Client: What surface of the target does this binder cover?

Consultant: Mostly one face of a helix, where hydrophobic side chains sit among arginines and lysines, along with the loop that follows it. The target is the bifunctional ligase/repressor BirA from Bacillota, possibly a single domain of it. All structures and outcomes here are computed rather than measured, with each substitution's effect inferred from a prediction of the complex.

Client: Here is the target sequence: MENEFLKYLKDYHTGKEKAASSAYLQNKLSISSRTIRKIVNQLRNDGIPICSDENGYYYAEDTDEVLNSIYQMTSRIREIARAKNGLVKSLKRFPDNSGQLILQIDGGEEKR

And the starting design, a 77-residue minibinder: QTLEEQLTEDVKENMEWARENGFDTSSPEYRAGEAIVELVRRGSGLPEPDLLTRLLVAAVRLGVAVSAHVIEERAAQ

This is the structural model for those sequences.
Amino acid sequence: MENEFLKYLKDYHTGKEKAASSAYLQNKLSISSRTIRKIVNQLRNDGIPICSDENGYYYAEDTDEVLNSIYQMTSRIREIARAKNGLVKSLKRFPDNSGQLILQIDGGEEKR
Amino acid sequence: QTLEEQLTEDVKENMEWARENGFDTSSPEYRAGEAIVELVRRGSGLPEPDLLTRLLVAAVRLGVAVSAHVIEERAAQ
Repeated sequence: MENEFLKYLKDYHTGKEKAASSAYLQNKLSISSRTIRKIVNQLRNDGIPICSDENGYYYAEDTDEVLNSIYQMTSRIREIARAKNGLVKSLKRFPDNSGQLILQIDGGEEKR
Repeated sequence: QTLEEQLTEDVKENMEWARENGFDTSSPEYRAGEAIVELVRRGSGLPEPDLLTRLLVAAVRLGVAVSAHVIEERAAQ
């Protein structure tokens, strides 16, 4: 499963110019887009250099392709972190009686 | 705007957020933010991957610490 996906990418889609779209891989390997995302995530967690861009997935050909994917991931982490901080800041838009609300929630349904 | 510039602004923004909420500016997270911003200002000399990683870590660590402080203060009221 993961091994079949990895071997196929390494054999036929090494290098950015040979990127394979999700739709292409779904058809070629008879797997869902969700399964592809799971496999790619697991392979990356194992230190396998699977890169992606707007054209799809590929096995990295050199260090620069890996660094570019690392920079893209760095930018995504930044965006998520900023959004999370924004949500924390938004708490001030609601009445500052969270202690009272917390006590009500512990006794049952949230405060009415 | 480059990723380096974006991350540097994030560190500065989180330092301001910290001050606005009474977060301890002598904390390791805040002082790390001060140090990396100064390093960038004077010209770091670090390889770009190393610098970007340091900036990301500083921004995220401070943001998380300030977030926890804000939530804890709200819960204590």

How do they fit together?

Consultant: The binder uses its first and third helices. The first runs along the target from Y71 to K89, passing R78 and R82. The third stretches from the target's L67, past K84 and V88, to the loop around P95. Each variant is made from the best sequence so far, the working design, and compared with it.

Client: Take I71→L/Q77→R. Binder I71, in the third helix, rests against target V88, while the terminal Q77 grazes target G99.

Consultant: The pair is predicted to improve binding and becomes the working design. L71 makes only faint contact with target L91, but R77 forms a salt bridge with target D96. That charge pair is a plausible reason, though neither substitution is tested alone.

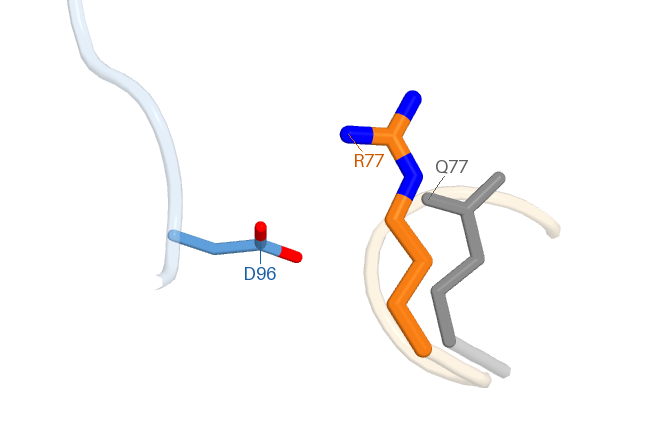
Q77→R beside target D96, with the old side chain gray, the new one orange and target residues blue. Dashes in these pictures mark polar contacts in a single prediction; some don't hold up in repeat predictions, and the text doesn't count them.

Client: What about Q6→E? That glutamine in the first helix lies against target R78.

Consultant: This variant is predicted to bind worse, so Q6 stays. E6 keeps the contact and adds a salt bridge to R78, so the contacts don't explain the result. Since binder D10 already pairs with that arginine, a second acid nearby may add more repulsion than attraction.

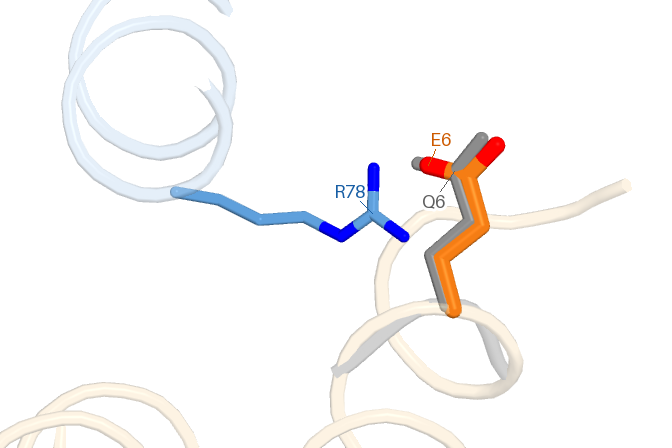
Q6→E with target R78, the old binder overlaid on the new pose.

Client: And V64→D, where the third helix's valine just brushes target K84?

Consultant: It is predicted to boost binding and is carried forward. D64 makes a salt bridge with K84, which probably turns a marginal hydrophobic contact into a useful match of charges.

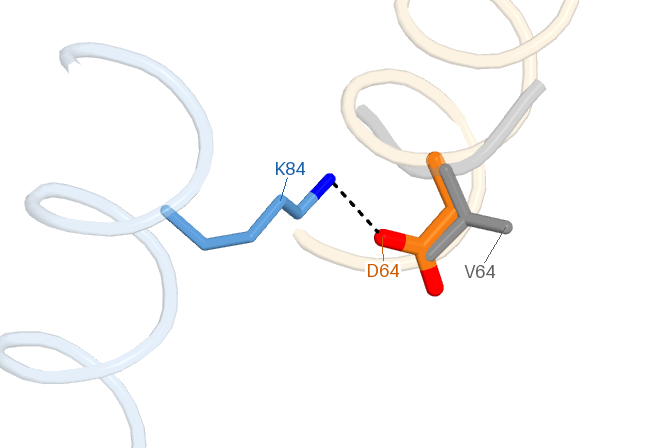
V64→D beside target K84.

Client: How does D10→Y/E48→D fare? D10, in the first helix, lies against target R78 and R82 and bridges both. E48, in the third, skims target Y71.

Consultant: It is predicted to impair binding severely and is dropped. The binder has no reliable placement, so new contacts can't be read. Losing the acid between two arginines is a likely cause, although position 48 changes too.

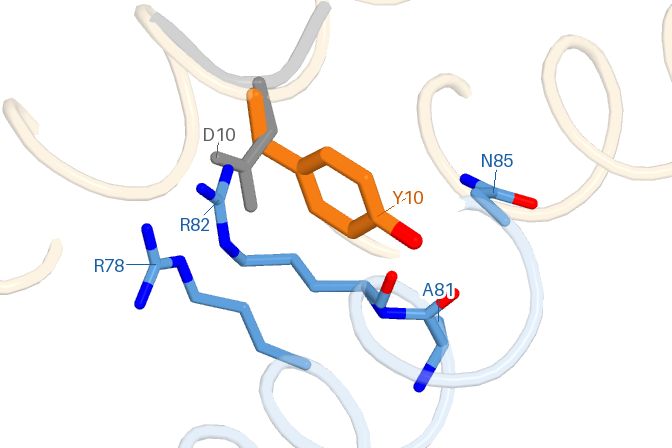
D10→Y overlaid on the earlier design's pose, with target R78, A81, R82 and N85.

Client: Consider N21→V/T53→D, in the first and third helices. Neither original residue touches the target consistently.

Consultant: The variant is predicted to bind better and becomes the working design. Neither new residue has a steady contact either. Elsewhere, the bridge from binder R77 to target D96 is regained, and a backbone hydrogen bond between binder L3 and target Y71 is lost. The effect may be indirect; the contacts don't settle it.

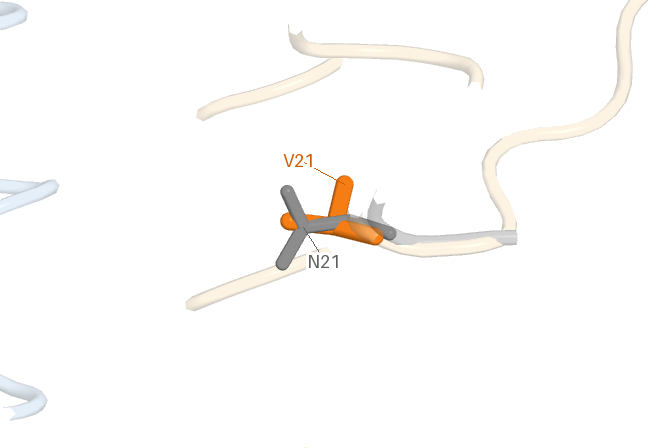
N21→V, with no target residue near enough to draw.

Client: What happens with L56→E? This third-helix leucine nestles against target T74, I77 and R78.

Consultant: Binding is predicted to diminish sharply, so L56 stays. E56 still meets T74 and I77 but no longer R78, and binder R74 loses its hydrogen bond to the backbone of target F94. Burying a carboxylate against isoleucine is probably costly where leucine fits comfortably.

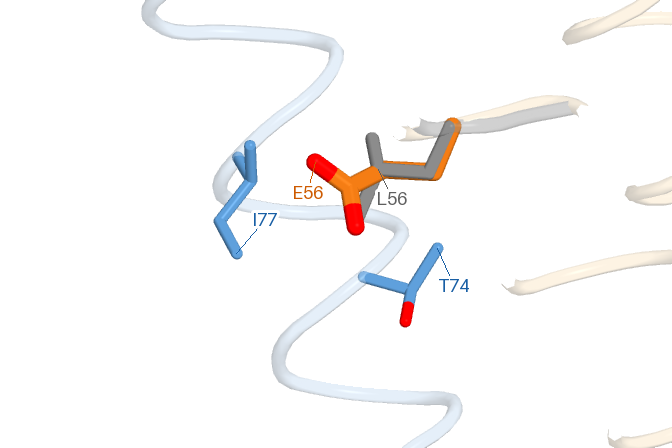
L56→E with target T74 and I77, the old binder overlaid on the new pose.

Client: Now D10→G/D64→I. D10 pairs with target R78 and R82, and D64 with target K84.

Consultant: That variant is predicted to bind far worse, and both aspartates are kept. No dependable arrangement of the complex emerges. Neither replacement can form a salt bridge, and glycine may loosen the helix, but their shares of the loss can't be separated.

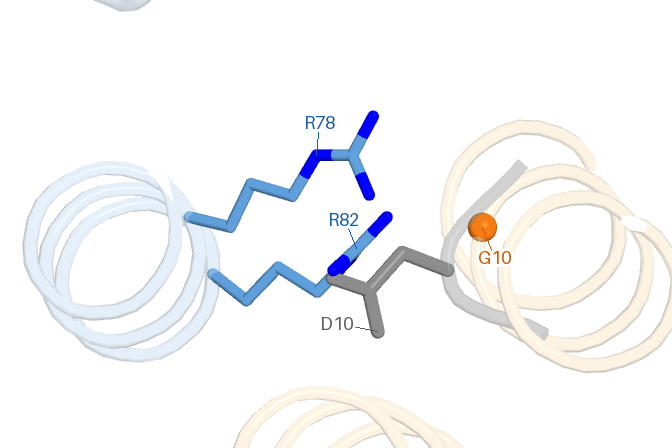
D10→G with target R78 and R82.

Client: And E48→G/L71→E? Binder E48 lightly touches target Y71, as binder L71 does target L91.

Consultant: Together they are predicted to impair binding greatly and are set aside. G48 has no steady contact, and E71 grazes target V88. Binder S67 loses a hydrogen bond to target N85, and binder R77 its close fit against target D96. Glycine in a helix, or a charge near hydrophobic residues, could unsettle these neighboring contacts.

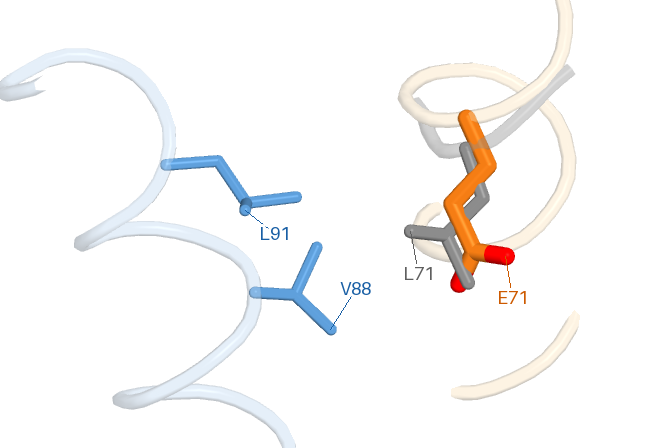
L71→E with target V88 and L91.

Client: What of W17→E/R77→Q? The first helix's tryptophan covers target N85, V88 and K89, and R77 bridges to target D96.

Consultant: Much worse binding is predicted, so the working design stands. E17 retains only K89, and Q77 scarcely reaches D96. A broad aromatic contact and a salt bridge disappear together, and either loss could matter.

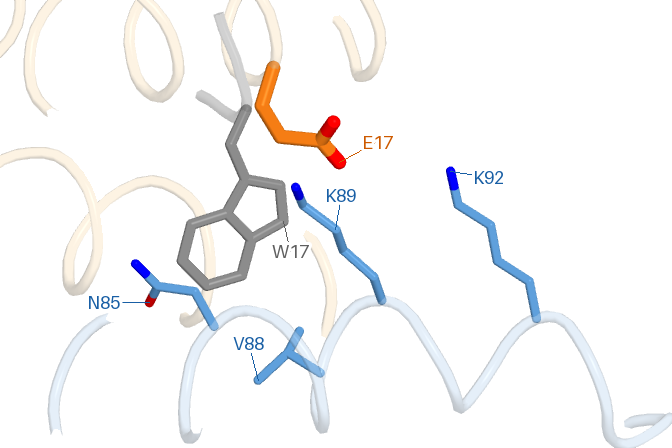
W17→E with target N85, V88, K89 and K92.

Client: Take Q6→D/S67→T. Q6 lies against target R78. S67, in the third helix, hydrogen-bonds to target K84 and N85 and touches V88.

Consultant: This is predicted to diminish binding and isn't kept. D6 still meets R78, and T67 keeps K84 and V88 but loses the bond to N85. Binder R77 also parts from target D96. Threonine's extra methyl may fit awkwardly, or the acid at position 6 may be unwelcome, as glutamate seems to be.

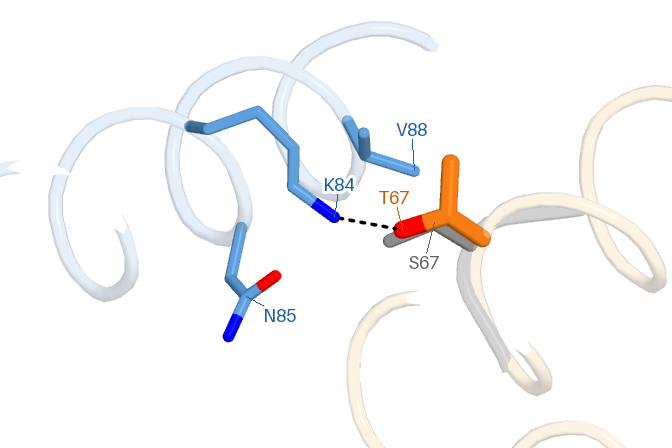
S67→T with target K84, N85 and V88, the old binder overlaid on the new pose.

Client: What does Q6→E do alone in the current working design, where Q6 still contacts target R78?

Consultant: Again it is predicted to impair binding, and glutamine remains. E6 forms the same salt bridge with R78. Seeing this in two backgrounds suggests that an added charge pair need not be a net gain.

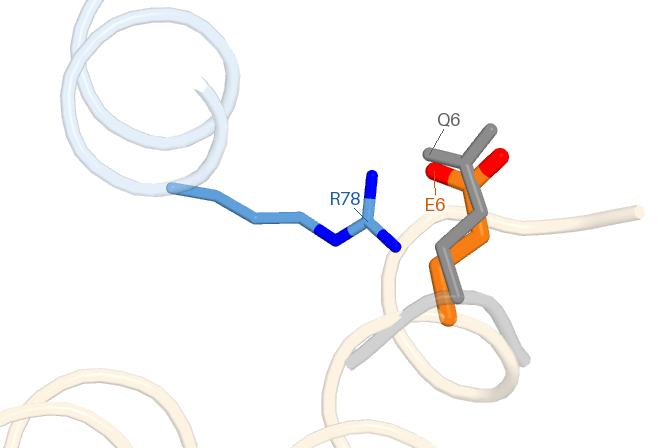
Q6→E beside target R78.

Client: How about S67→A/R77→K? S67 bonds to target K84 and N85 beside V88, and R77 pairs with target D96.

Consultant: The variant is predicted to bind worse and is left behind. A67 keeps V88 but has no hydroxyl for either hydrogen bond. K77 preserves the D96 bridge and adds a backbone hydrogen bond with target S98, while binder L52 loses contact with target Y71. The missing hydroxyl is a reasonable suspect, though it isn't isolated.

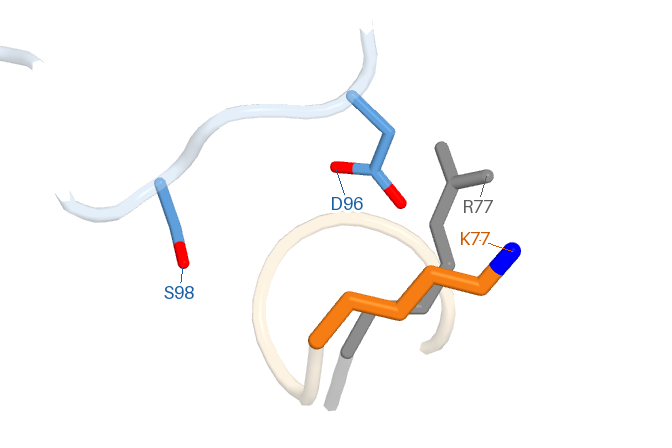
R77→K with target D96 and S98.

Client: And L7→M/G63→S? L7, in the first helix, leans on target R78. G63, in the third, only just meets target K84 and N85.

Consultant: These are predicted to diminish binding markedly, so neither is adopted. M7 contacts target T74 instead, and S63 hydrogen-bonds to N85. Meanwhile binder L56 loses target T74 and R78, and binder S67 loses N85. The newcomers may be displacing established contacts.

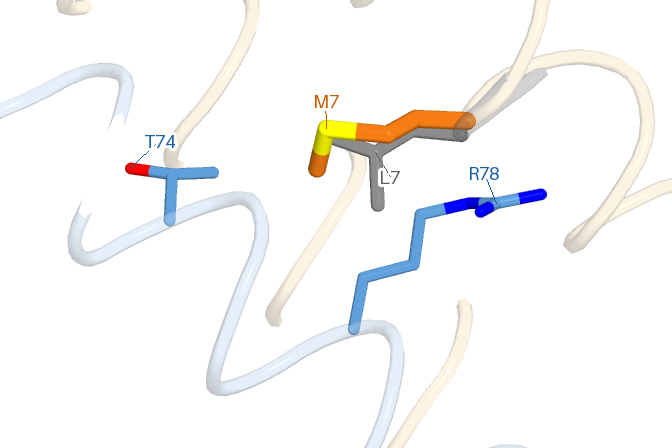
L7→M with target T74 and R78, the old binder overlaid on the new pose.

Client: Consider D10→E/G63→W. D10 bridges target R78 and R82, and G63 sits lightly by target K84 and N85.

Consultant: Far worse binding is predicted, and the pair is discarded. The binder's position is too uncertain to assign contacts. Glutamate keeps the charge but lengthens the reach, and tryptophan may not fit where glycine approaches the target helix. Whether E10 alone is tolerable stays open.

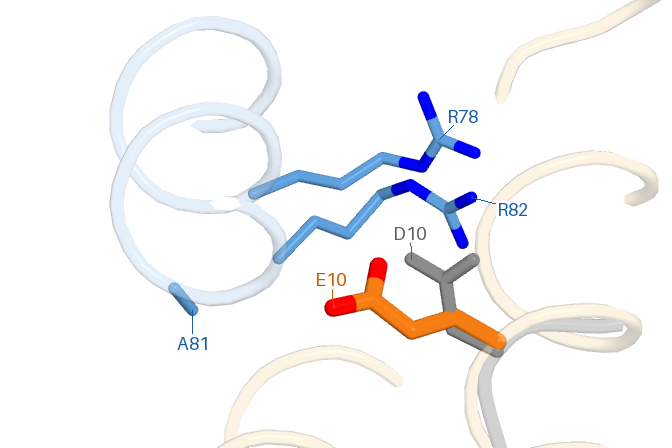
D10→E overlaid on the earlier design's pose, with target R78, A81 and R82.

Client: What about W17→H/G63→Y? W17 spans target N85, V88 and K89, near where G63 skims target K84 and N85.

Consultant: The combination is predicted to impair binding heavily and isn't retained. It yields no trustworthy pose. Histidine offers less hydrophobic surface than tryptophan, and tyrosine could crowd the gap between the helices, so both may contribute.

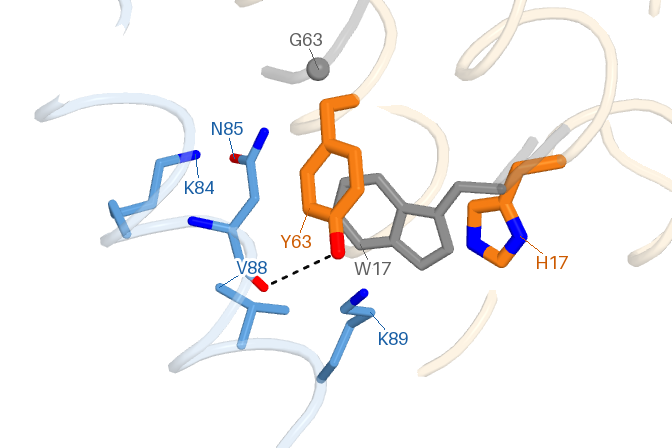
G63→Y and W17→H with target K84, N85, V88 and K89.

Client: Then D10→L by itself, at the aspartate that pairs with target R78 and R82?

Consultant: It is predicted to bind far worse, so D10 stays. The complex has no well-defined geometry, and here a single substitution is responsible. Leucine is roughly similar in shape and suits helices, which points to the lost carboxylate as the cause.

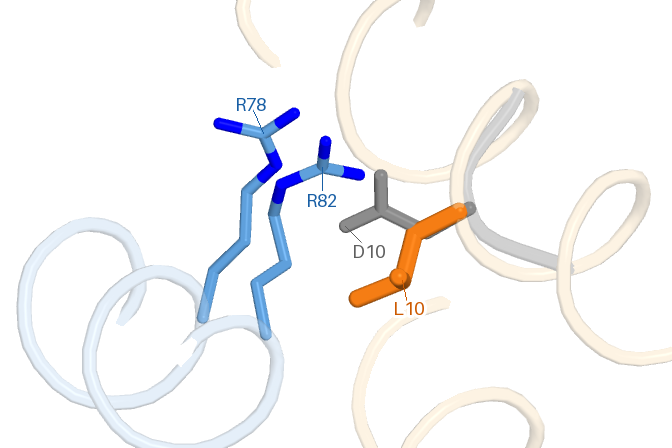
D10→L overlaid on the earlier design's pose, with target R78 and R82.

Client: And L3→D/D10→R? L3, early in the first helix, rests on target Y71, T74 and S75, and D10 bridges target R78 and R82.

Consultant: Binding is predicted to diminish steeply, leaving the working design as it is. The binder can't be placed with confidence. R10 would plausibly repel both arginines, while D3 would put a charge where leucine covers an aromatic ring.

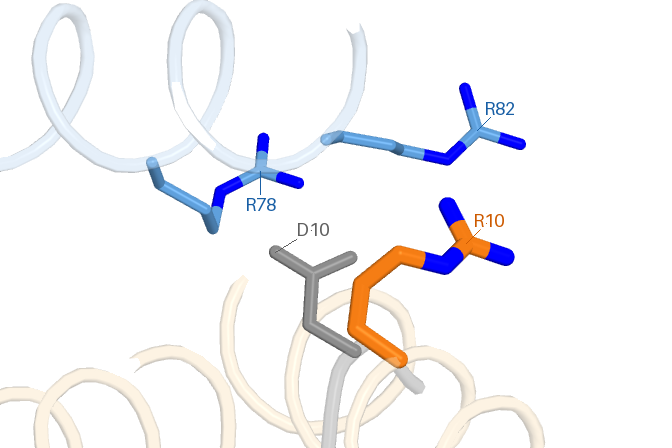
D10→R with target R78 and R82.

Client: How does L52→S/S67→R fare? L52, in the third helix, sits against target Y71. S67 bonds to target K84 and N85 and touches V88.

Consultant: It is predicted to bind much worse and isn't taken up. With no credible pose, the reasons rest on chemistry: serine gives up hydrophobic contact with Y71, and arginine brings bulk and positive charge next to K84.

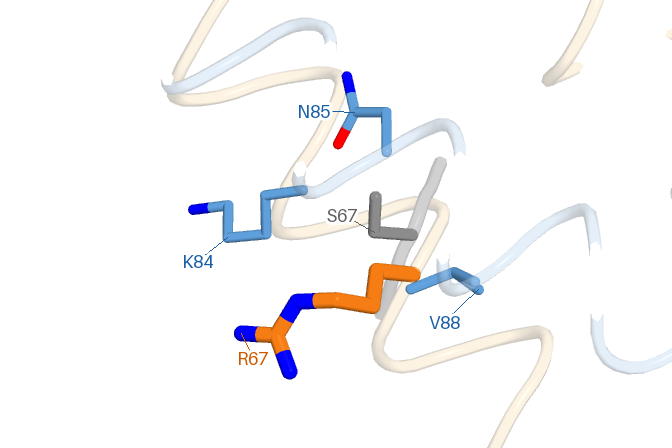
S67→R with target K84, N85 and V88.

Client: Which design comes out best overall?

Consultant: The one carrying N21→V/T53→D/V64→D/I71→L/Q77→R, which is predicted to bind far better than the start and has a confidently modelled interface. Its sequence is: QTLEEQLTEDVKENMEWAREVGFDTSSPEYRAGEAIVELVRRGSGLPEPDLLDRLLVAAVRLGDAVSAHVLEERAAR

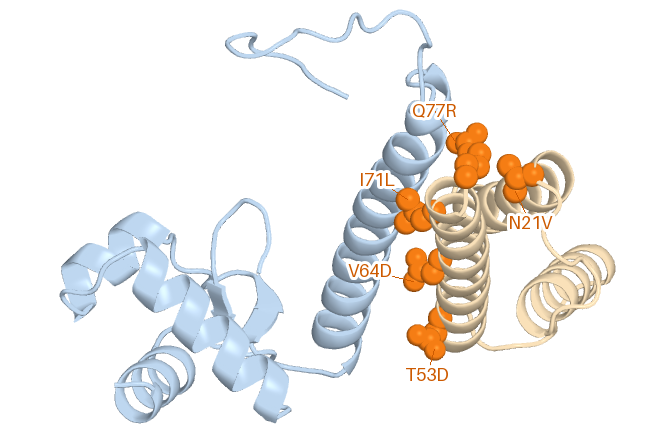
The whole final complex, with the target pale blue, the binder pale orange and side chains that differ from the start as orange spheres.

Client: So what does this target want from a binder?

Consultant: The predictions favor well-placed acids facing the target's basic helix: D10 between R78 and R82, and D64 opposite K84. Single substitutions support both. Binder E13 also bridges to target R82, though it is never varied. At the target's loop, the favored design offers positive side chains, with R77 pairing with D96 and the untested R74 bonding to the backbone of L91 and F94.

They also favor hydrophobic coverage, most clearly binder L56 against target T74, I77 and R78. Paired substitutions suggest, less firmly, keeping binder L3 and L52 around target Y71, L7 against target R78, and W17 over target N85, V88 and K89. With the same caution, small residues seem preferred facing target K84 and N85: glycine at binder position 63 and a hydrogen-bonding serine at 67.

The predictions argue against removing the charge at binder position 10, putting an acid at 56, or crowding 63 and 67. They also prefer neutral glutamine at position 6, even though glutamate there adds a salt bridge.